Designing a minibinder for the global nitrogen regulator of Nostoc

The target is the Crp-type helix-turn-helix domain of the global nitrogen regulator, a DNA-binding protein from the cyanobacterium Nostoc sp. The site is a mostly helical surface with both hydrophobic and charged residues.

Target sequence: RDMGSRLVSFLLILCRDFGVPCADGITIDLKLSHQAIAEAIGSTRVTVTRLLGDLREKKMISIHKKKITVHKPV

The starting binder has 88 residues: MSEVQRLIAELFNKQLEVVKEAKNPEEAKEKVNEIRKEQVKILESFPGIPDDAGMILRMLKVLVGAAKDKKMIYKVVEKLKERLIGLL

Backbone model:
Amino acid sequence: RDMGSRLVSFLLILCRDFGVPCADGITIDLKLSHQAIAEAIGSTRVTVTRLLGDLREKKMISIHKKKITVHKPV
Amino acid sequence: MSEVQRLIAELFNKQLEVVKEAKNPEEAKEKVNEIRKEQVKILESFPGIPDDAGMILRMLKVLVGAAKDKKMIYKVVEKLKERLIGLL
Repeated sequence: RDMGSRLVSFLLILCRDFGVPCADGITIDLKLSHQAIAEAIGSTRVTVTRLLGDLREKKMISIHKKKITVHKPV
Repeated sequence: MSEVQRLIAELFNKQLEVVKEAKNPEEAKEKVNEIRKEQVKILESFPGIPDDAGMILRMLKVLVGAAKDKKMIYKVVEKLKERLIGLL
């Protein structure tokens, strides 16, 4: 199971249990550093930064003030 | 209920109690993390524990640390109890 799938699973768990609906999708109502996310999924900060960048480029997430919004798929 | 399930559930219930009784979010975080260390030791002492159980306890540390108030700390503990007990 790769780190990309671990990150996605982590974000979906957070959306379900701690998400707040918004116009663009679901905002996770927690401020999470890249290091904190890395610790949770068993990765490194550098890897998490790269993976989050990939998801942002694909328009699957947005990040504002350390809060991640997960967008609905198109 | 298995013995590991019972021991872990008892510690989660203790965490919920200390969050209710804590004077402020910082005290709640400290006490929850003290008990989390016992939960880690228990999982390490039993065979056949799913790998995701360890991840849930890491999430507990991280999400409790990120919580802004006691209400969120309580919710984190409550939701992760449901997930971990469901794995055991």

The target's hydrophobic surface includes Phe10, Ile13, Leu14, Phe18, Ala36, Ala40 and Ile41, with Leu30 and Leu32 contributed by a loop. The target also presents charged side chains here, among them Arg1, Arg6, Arg16, Asp17 and Glu39.

The binder meets the target with its third and fourth helices. Each variant below is made from, and compared with, the best design so far, called the reference. All structures and binding effects here are computed predictions, not measurements.

How would you describe the impact of K75W on binding? Probably negative, the prediction says. In helix 4, the binder's Lys75 hydrogen-bonds to the backbone of target Asp17 and rests against target Phe18, and tryptophan does both too. Elsewhere, binder Met55 gains hydrophobic contacts, while binder Lys61 and Val62 lose target Glu39 and binder Met72 loses target Phe18. The bulky ring may unsettle its neighbours, though the cause is uncertain. The starting design remains the reference.

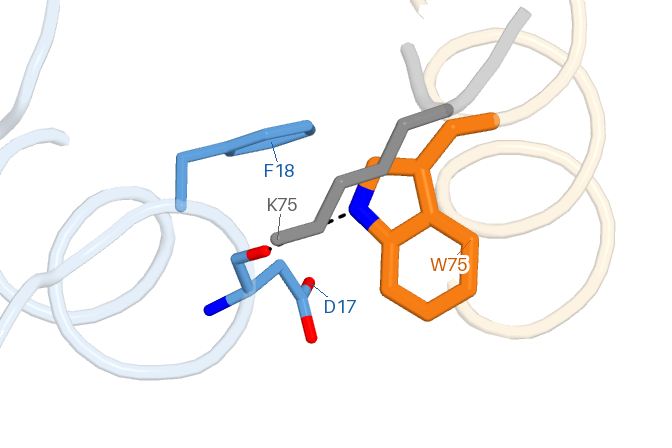
K75W is shown with the old side chain in gray, the new one in orange, and target Asp17 and Phe18 in blue. Only one of the repeated predictions is pictured each time, with dashes for its possible hydrogen bonds; the discussion ignores those that don't recur across predictions.

How would binding shift if the binder took on V76M? It would probably not shift in the model. Binder Val76, in helix 4, lies against target Phe18, and the longer methionine also reaches target Leu30, without evident benefit. The contacts lost with K75W disappear here too, so those losses alone hardly explain the earlier result. Valine stays.

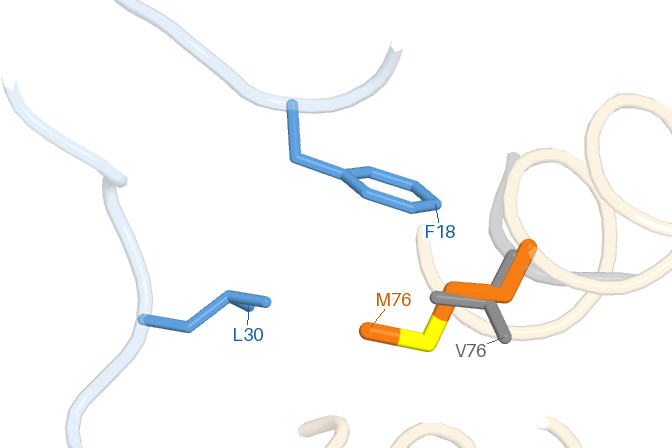
V76M is shown with target Phe18 and Leu30.

Which word fits the K75Y variant's predicted binding, stronger or weaker? Neither; it is about equal. Like lysine, tyrosine bonds to the backbone of target Asp17 and touches target Phe18. An aromatic ring can apparently fit at this position, but it finds no new partner, and the edit is dropped.

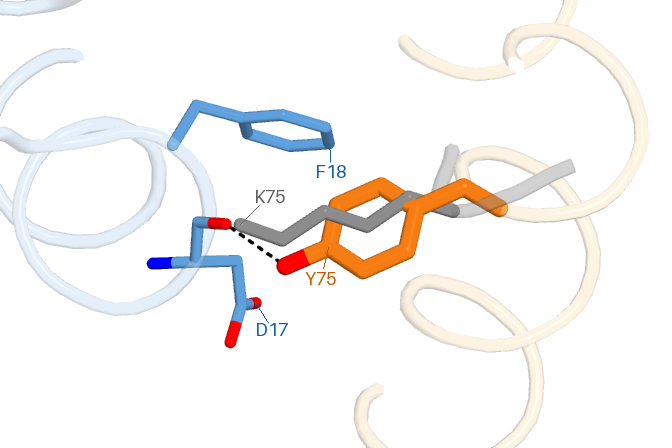
K75Y appears beside target Asp17 and Phe18.

What impact would you expect from M72F? A positive one is predicted. Binder Met72, in helix 4, sits against target Phe18 and Leu30, and phenylalanine keeps both partners. A rigid aromatic ring plausibly fits this hydrophobic patch better than a flexible chain does. Helix 3 adjusts as well: binder Asp51 gains a salt bridge to target Arg6, and binder Met55 meets target Ser9 and Phe10, although binder Lys61 loses its bridge to target Glu39. This variant becomes the reference.

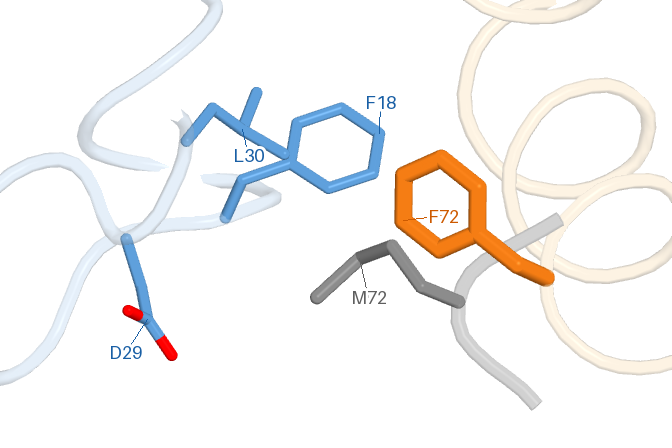
M72F is shown with target Phe18, Asp29 and Leu30.

How would binding respond to K79H? It is expected to stay about the same. Binder Lys79, in helix 4, leans on target Asp17, and histidine adds a hydrogen bond to that residue. Giving up a positive charge near the aspartate may cancel the benefit. The reference keeps its lysine.

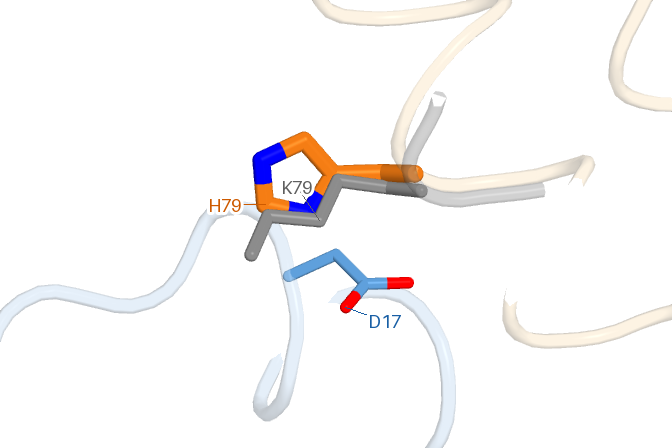
K79H appears next to target Asp17.

Is the D51W/D52Y/L63V/K75W variant's binding stronger or weaker? Far weaker, by prediction. In the reference, binder Asp51 and Asp52 in helix 3 form salt bridges with target Arg6 and Arg1, respectively, while binder Leu63 and Lys75 touch target Phe18. The variant cannot be placed reliably on the target, so its contacts are unknown. Removing acids that face arginines is a plausible cost, but the four edits cannot be judged separately here.

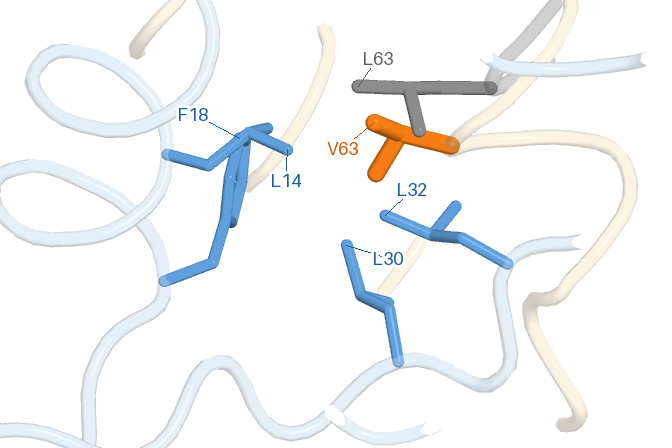
The L63V edit is shown with target Leu14, Phe18, Leu30 and Leu32.

How would you describe the impact of M55I/R58I/L63M/F72L? Strongly negative, as computed. In the reference, binder Met55 touches target Ser9, Phe10 and Ile41, and binder Arg58 hydrogen-bonds to the backbone of target Ala40. Binder Leu63 and Phe72 both meet target Phe18. Isoleucine cannot make arginine's side-chain hydrogen bond, and leucine at 72 gives up the aromatic ring. Either could matter, but the model finds no trustworthy bound arrangement in which to check.

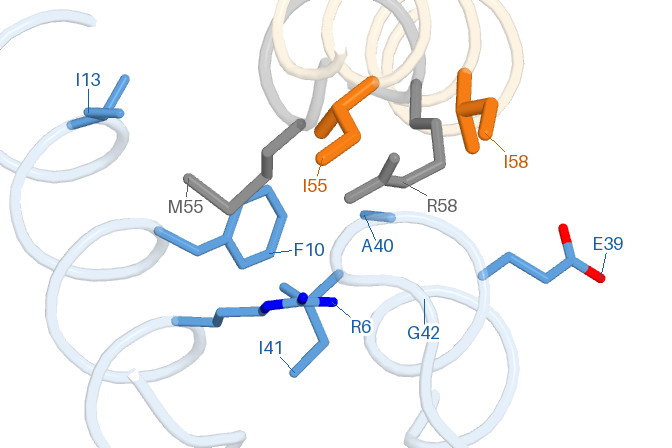
R58I and M55I are shown with target Arg6, Phe10, Ile13 and the stretch from Glu39 to Gly42.

How would binding shift with D52E/M55Q/R58S/F72K? It is predicted to weaken greatly. Binder positions 52, 55 and 58 all lose their steady contacts, including those with target Arg1, Phe10 and Ala40. The new Lys72 leaves target Phe18, stays by Leu30 and forms a salt bridge and a backbone hydrogen bond with target Asp29. The whole binder shifts, and the new polar contacts seem unable to make up for the combined losses.

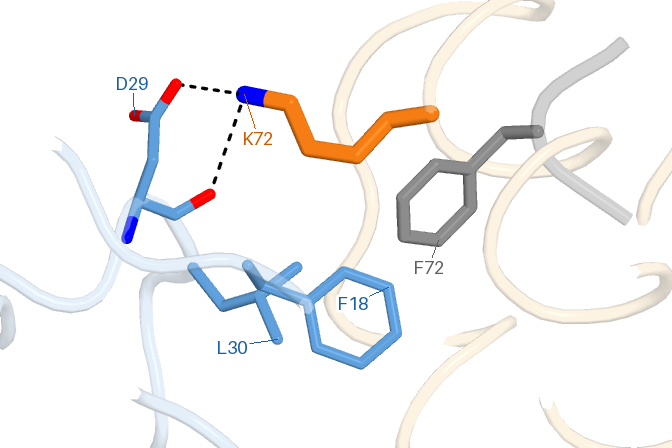
F72K appears with target Phe18, Asp29 and Leu30.

Stronger or weaker: which describes Q5E/S45G/M55F/L87A? Weaker, according to the model. Binder positions 5, 45 and 87, in helices 1, 2 and 4, make no lasting target contact before or after. At 55, phenylalanine keeps target Phe10 and Ile41, loses Ser9 and adds Ile13 and Ala40. The ring may be too bulky there, but glycine at 45 could also destabilize its helix, so no single edit takes the blame.

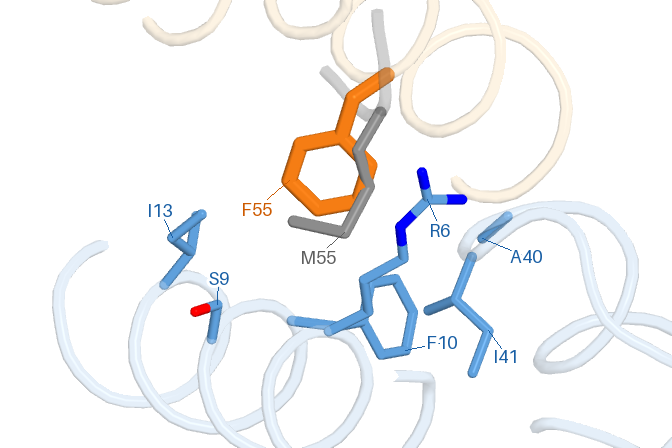
M55F is shown among target Arg6, Ser9, Phe10, Ile13, Ala40 and Ile41.

What is the impact of M55L on its own? Negative, the prediction says. Leucine touches the same target residues as methionine: Ser9, Phe10 and Ile41. Nearby, binder Asp52 gains a hydrogen bond to target Ser9, while binder Asp51 loses its salt bridge to target Arg6. Methionine's slender, unbranched chain may suit this surface better, which would agree with the other variants that replace it.

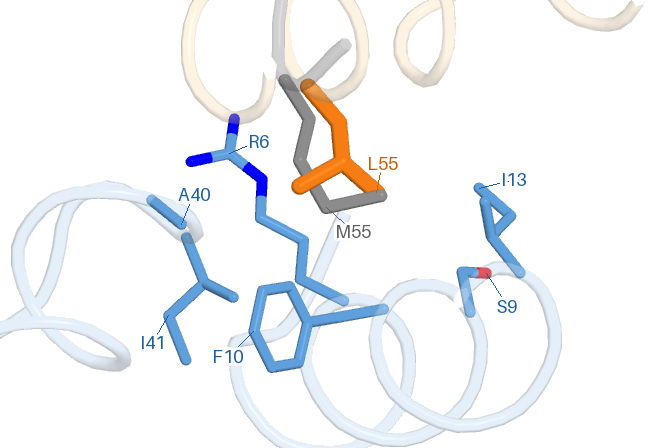
M55L is shown among target Arg6, Ser9, Phe10, Ile13, Ala40 and Ile41.

How would binding change if the binder took on K75F? Hardly at all, as modelled. Phenylalanine lies against target Phe18 just as lysine does, and target Arg1 trades its salt bridge from binder Asp52 to Asp51. Once again, a ring at 75 offers no apparent advantage, and the reference is unchanged.

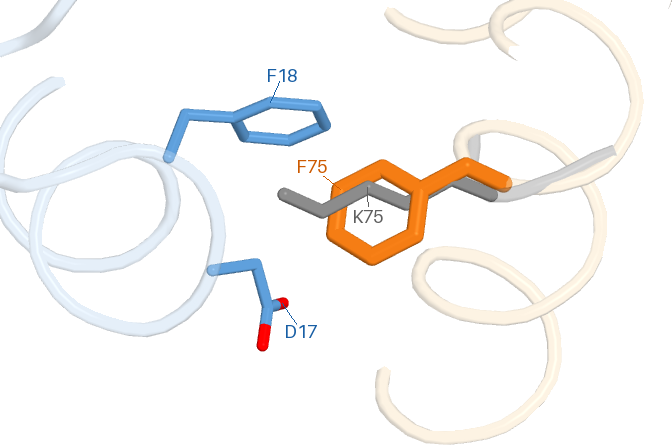
K75F appears beside target Asp17 and Phe18.

Would you call the I56V variant's binding stronger or weaker? Weaker is the prediction. Binder Ile56, in helix 3, only grazes target Ile13, and the shorter valine has no stable contact with the target. Even this light hydrophobic touch may count, or the missing carbon may help support the binder's own fold.

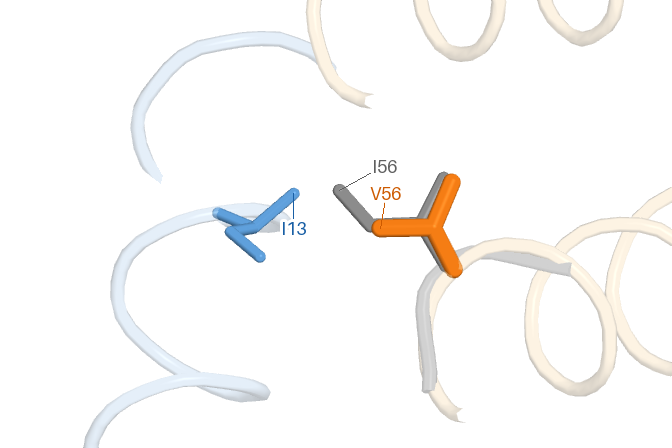
I56V is shown with target Ile13.

How would you rate the impact of L63V alone? Negligible, by prediction. Binder Leu63, in helix 3, rests on target Phe18, whereas valine only skims target Leu14, Phe18 and Leu30. The binder gains contacts with target Glu39 and loses some with target Arg6, Ser9 and Phe10, perhaps an even trade. Leucine stays, but the result suggests that L63V by itself does not account for the earlier D51W/D52Y/L63V/K75W outcome.

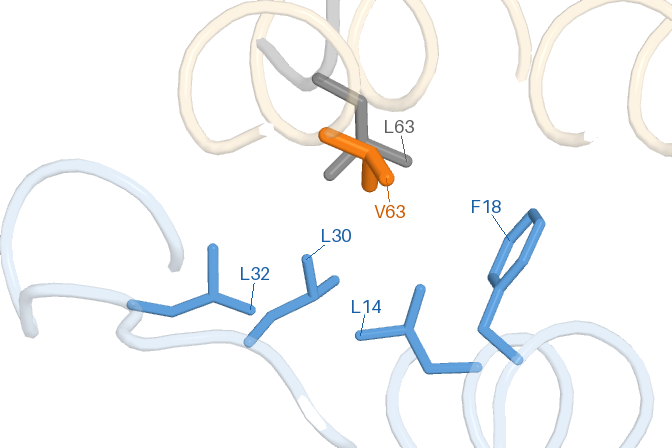
L63V appears with target Leu14, Phe18, Leu30 and Leu32.

Where would binding go with D51W/M59I/L63W/K75V? It is computed to fall sharply. Binder Trp51 lies against target Arg1 and Arg6 but cannot form aspartate's salt bridge. At 59, in helix 3, isoleucine keeps target Phe10 and Leu14 and loses Ile13. Binder Trp63 exchanges target Phe18 for Leu14, Leu30 and Leu32, and binder Val75 no longer holds target Phe18. Binder Arg58 also loses its bond to target Ala40, and binder Phe72 parts from target Leu30. Crowding by tryptophan is one possible reading, though the edits are entangled.

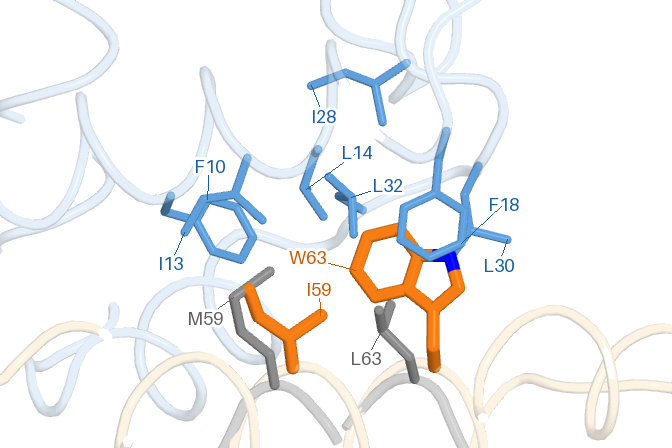
L63W and M59I are shown with target Phe10, Ile13, Leu14, Phe18, Ile28, Leu30 and Leu32.

Does V76I make binding stronger or weaker? Weaker, as predicted. Isoleucine keeps valine's contact with target Phe18, but binder Lys75 loses that ring and binder Met55 loses target Ile41, despite new salt bridges elsewhere. Since methionine is tolerated at 76 in the starting design, size alone is an unlikely cause. A larger branched side chain may fit poorly near binder Phe72. Valine stays, and the reference still carries M72F alone.

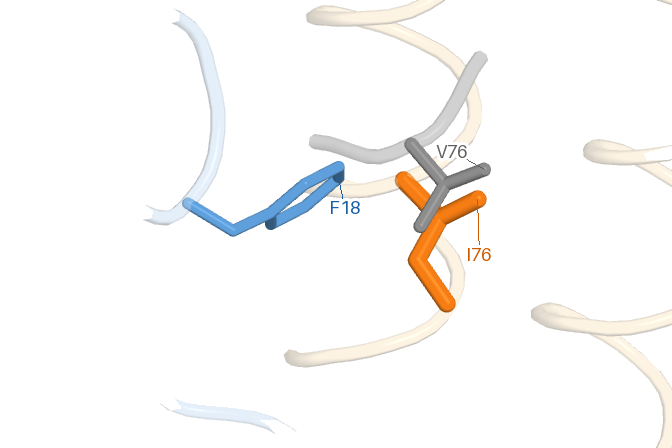
V76I is shown with target Phe18.

How would you describe the impact of K75V alone? Slightly positive, the model suggests. Binder Lys75 lies against target Phe18, while valine merely brushes it, and no other contacts change. The contacts do not explain the small gain, but position 75 seems not to need a long side chain. K75V joins M72F in the reference.

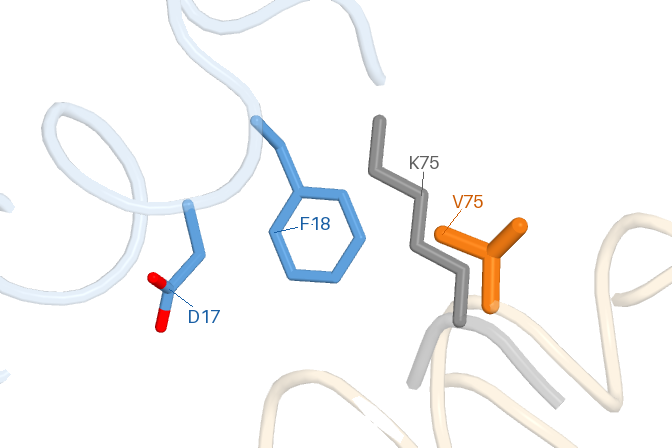
K75V appears beside target Asp17 and Phe18.

How would binding shift if the binder took on R6K/A9S/I85M/G86E? It is predicted to strengthen. Binder positions 6 and 9, in helix 1, and 85, in helix 4, have no steady target contact before or after. Binder Gly86 has none either, but glutamate there forms a salt bridge with target Arg16, and binder Arg83 gains packing against target Asp17. The new charge pair is an appealing explanation, and replacing glycine may also steady helix 4, but no variant isolates G86E. All four edits are kept.

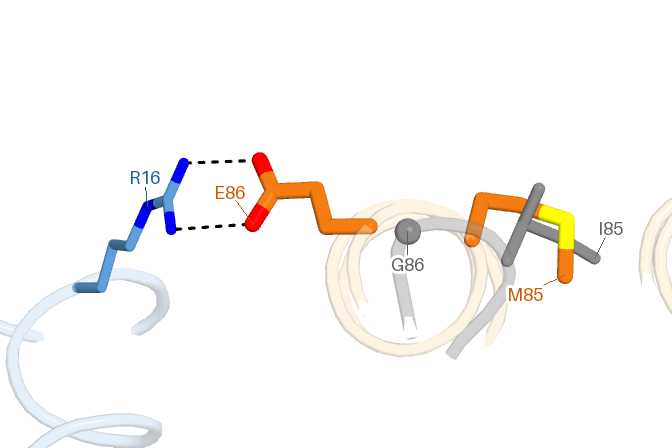
G86E and I85M are shown with target Arg16.

The best design overall carries R6K/A9S/M72F/K75V/I85M/G86E and is predicted to bind far better than the start.

Final sequence: MSEVQKLISELFNKQLEVVKEAKNPEEAKEKVNEIRKEQVKILESFPGIPDDAGMILRMLKVLVGAAKDKKFIYVVVEKLKERLMELL

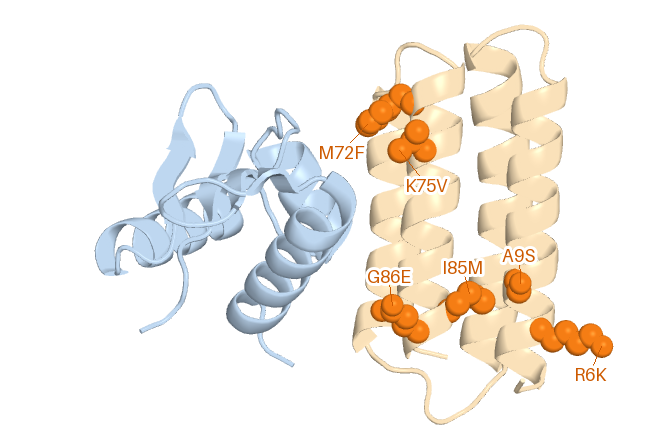
The final complex shows the target in pale blue and the binder in pale orange, with side chains that differ from the start as orange spheres.

For this target, the predictions favor a closely fitted hydrophobic centre. From binder helix 3, Met55, Ile56 and Met59 cover the patch of target Phe10, Ile13, Leu14 and Ile41. Binder Val62 sits against target Ala36, Glu39 and Ala40, and binder Arg58 bonds to the Ala40 backbone. Binder Leu63, Phe72 and Val76 gather around target Phe18, with the ring at 72 giving the clearest gain from a single edit.

Around that centre, the predictions favor complementary charges: binder Asp51 and Asp52 facing target Arg6 and Arg1, binder Arg83 facing target Asp17, and possibly binder Glu86 facing target Arg16. Valine is slightly preferred at 75, where aromatic rings bring no gain. The predictions discourage even the conservative edits M55L, I56V and V76I, and they are least favorable when several interface residues are replaced at once.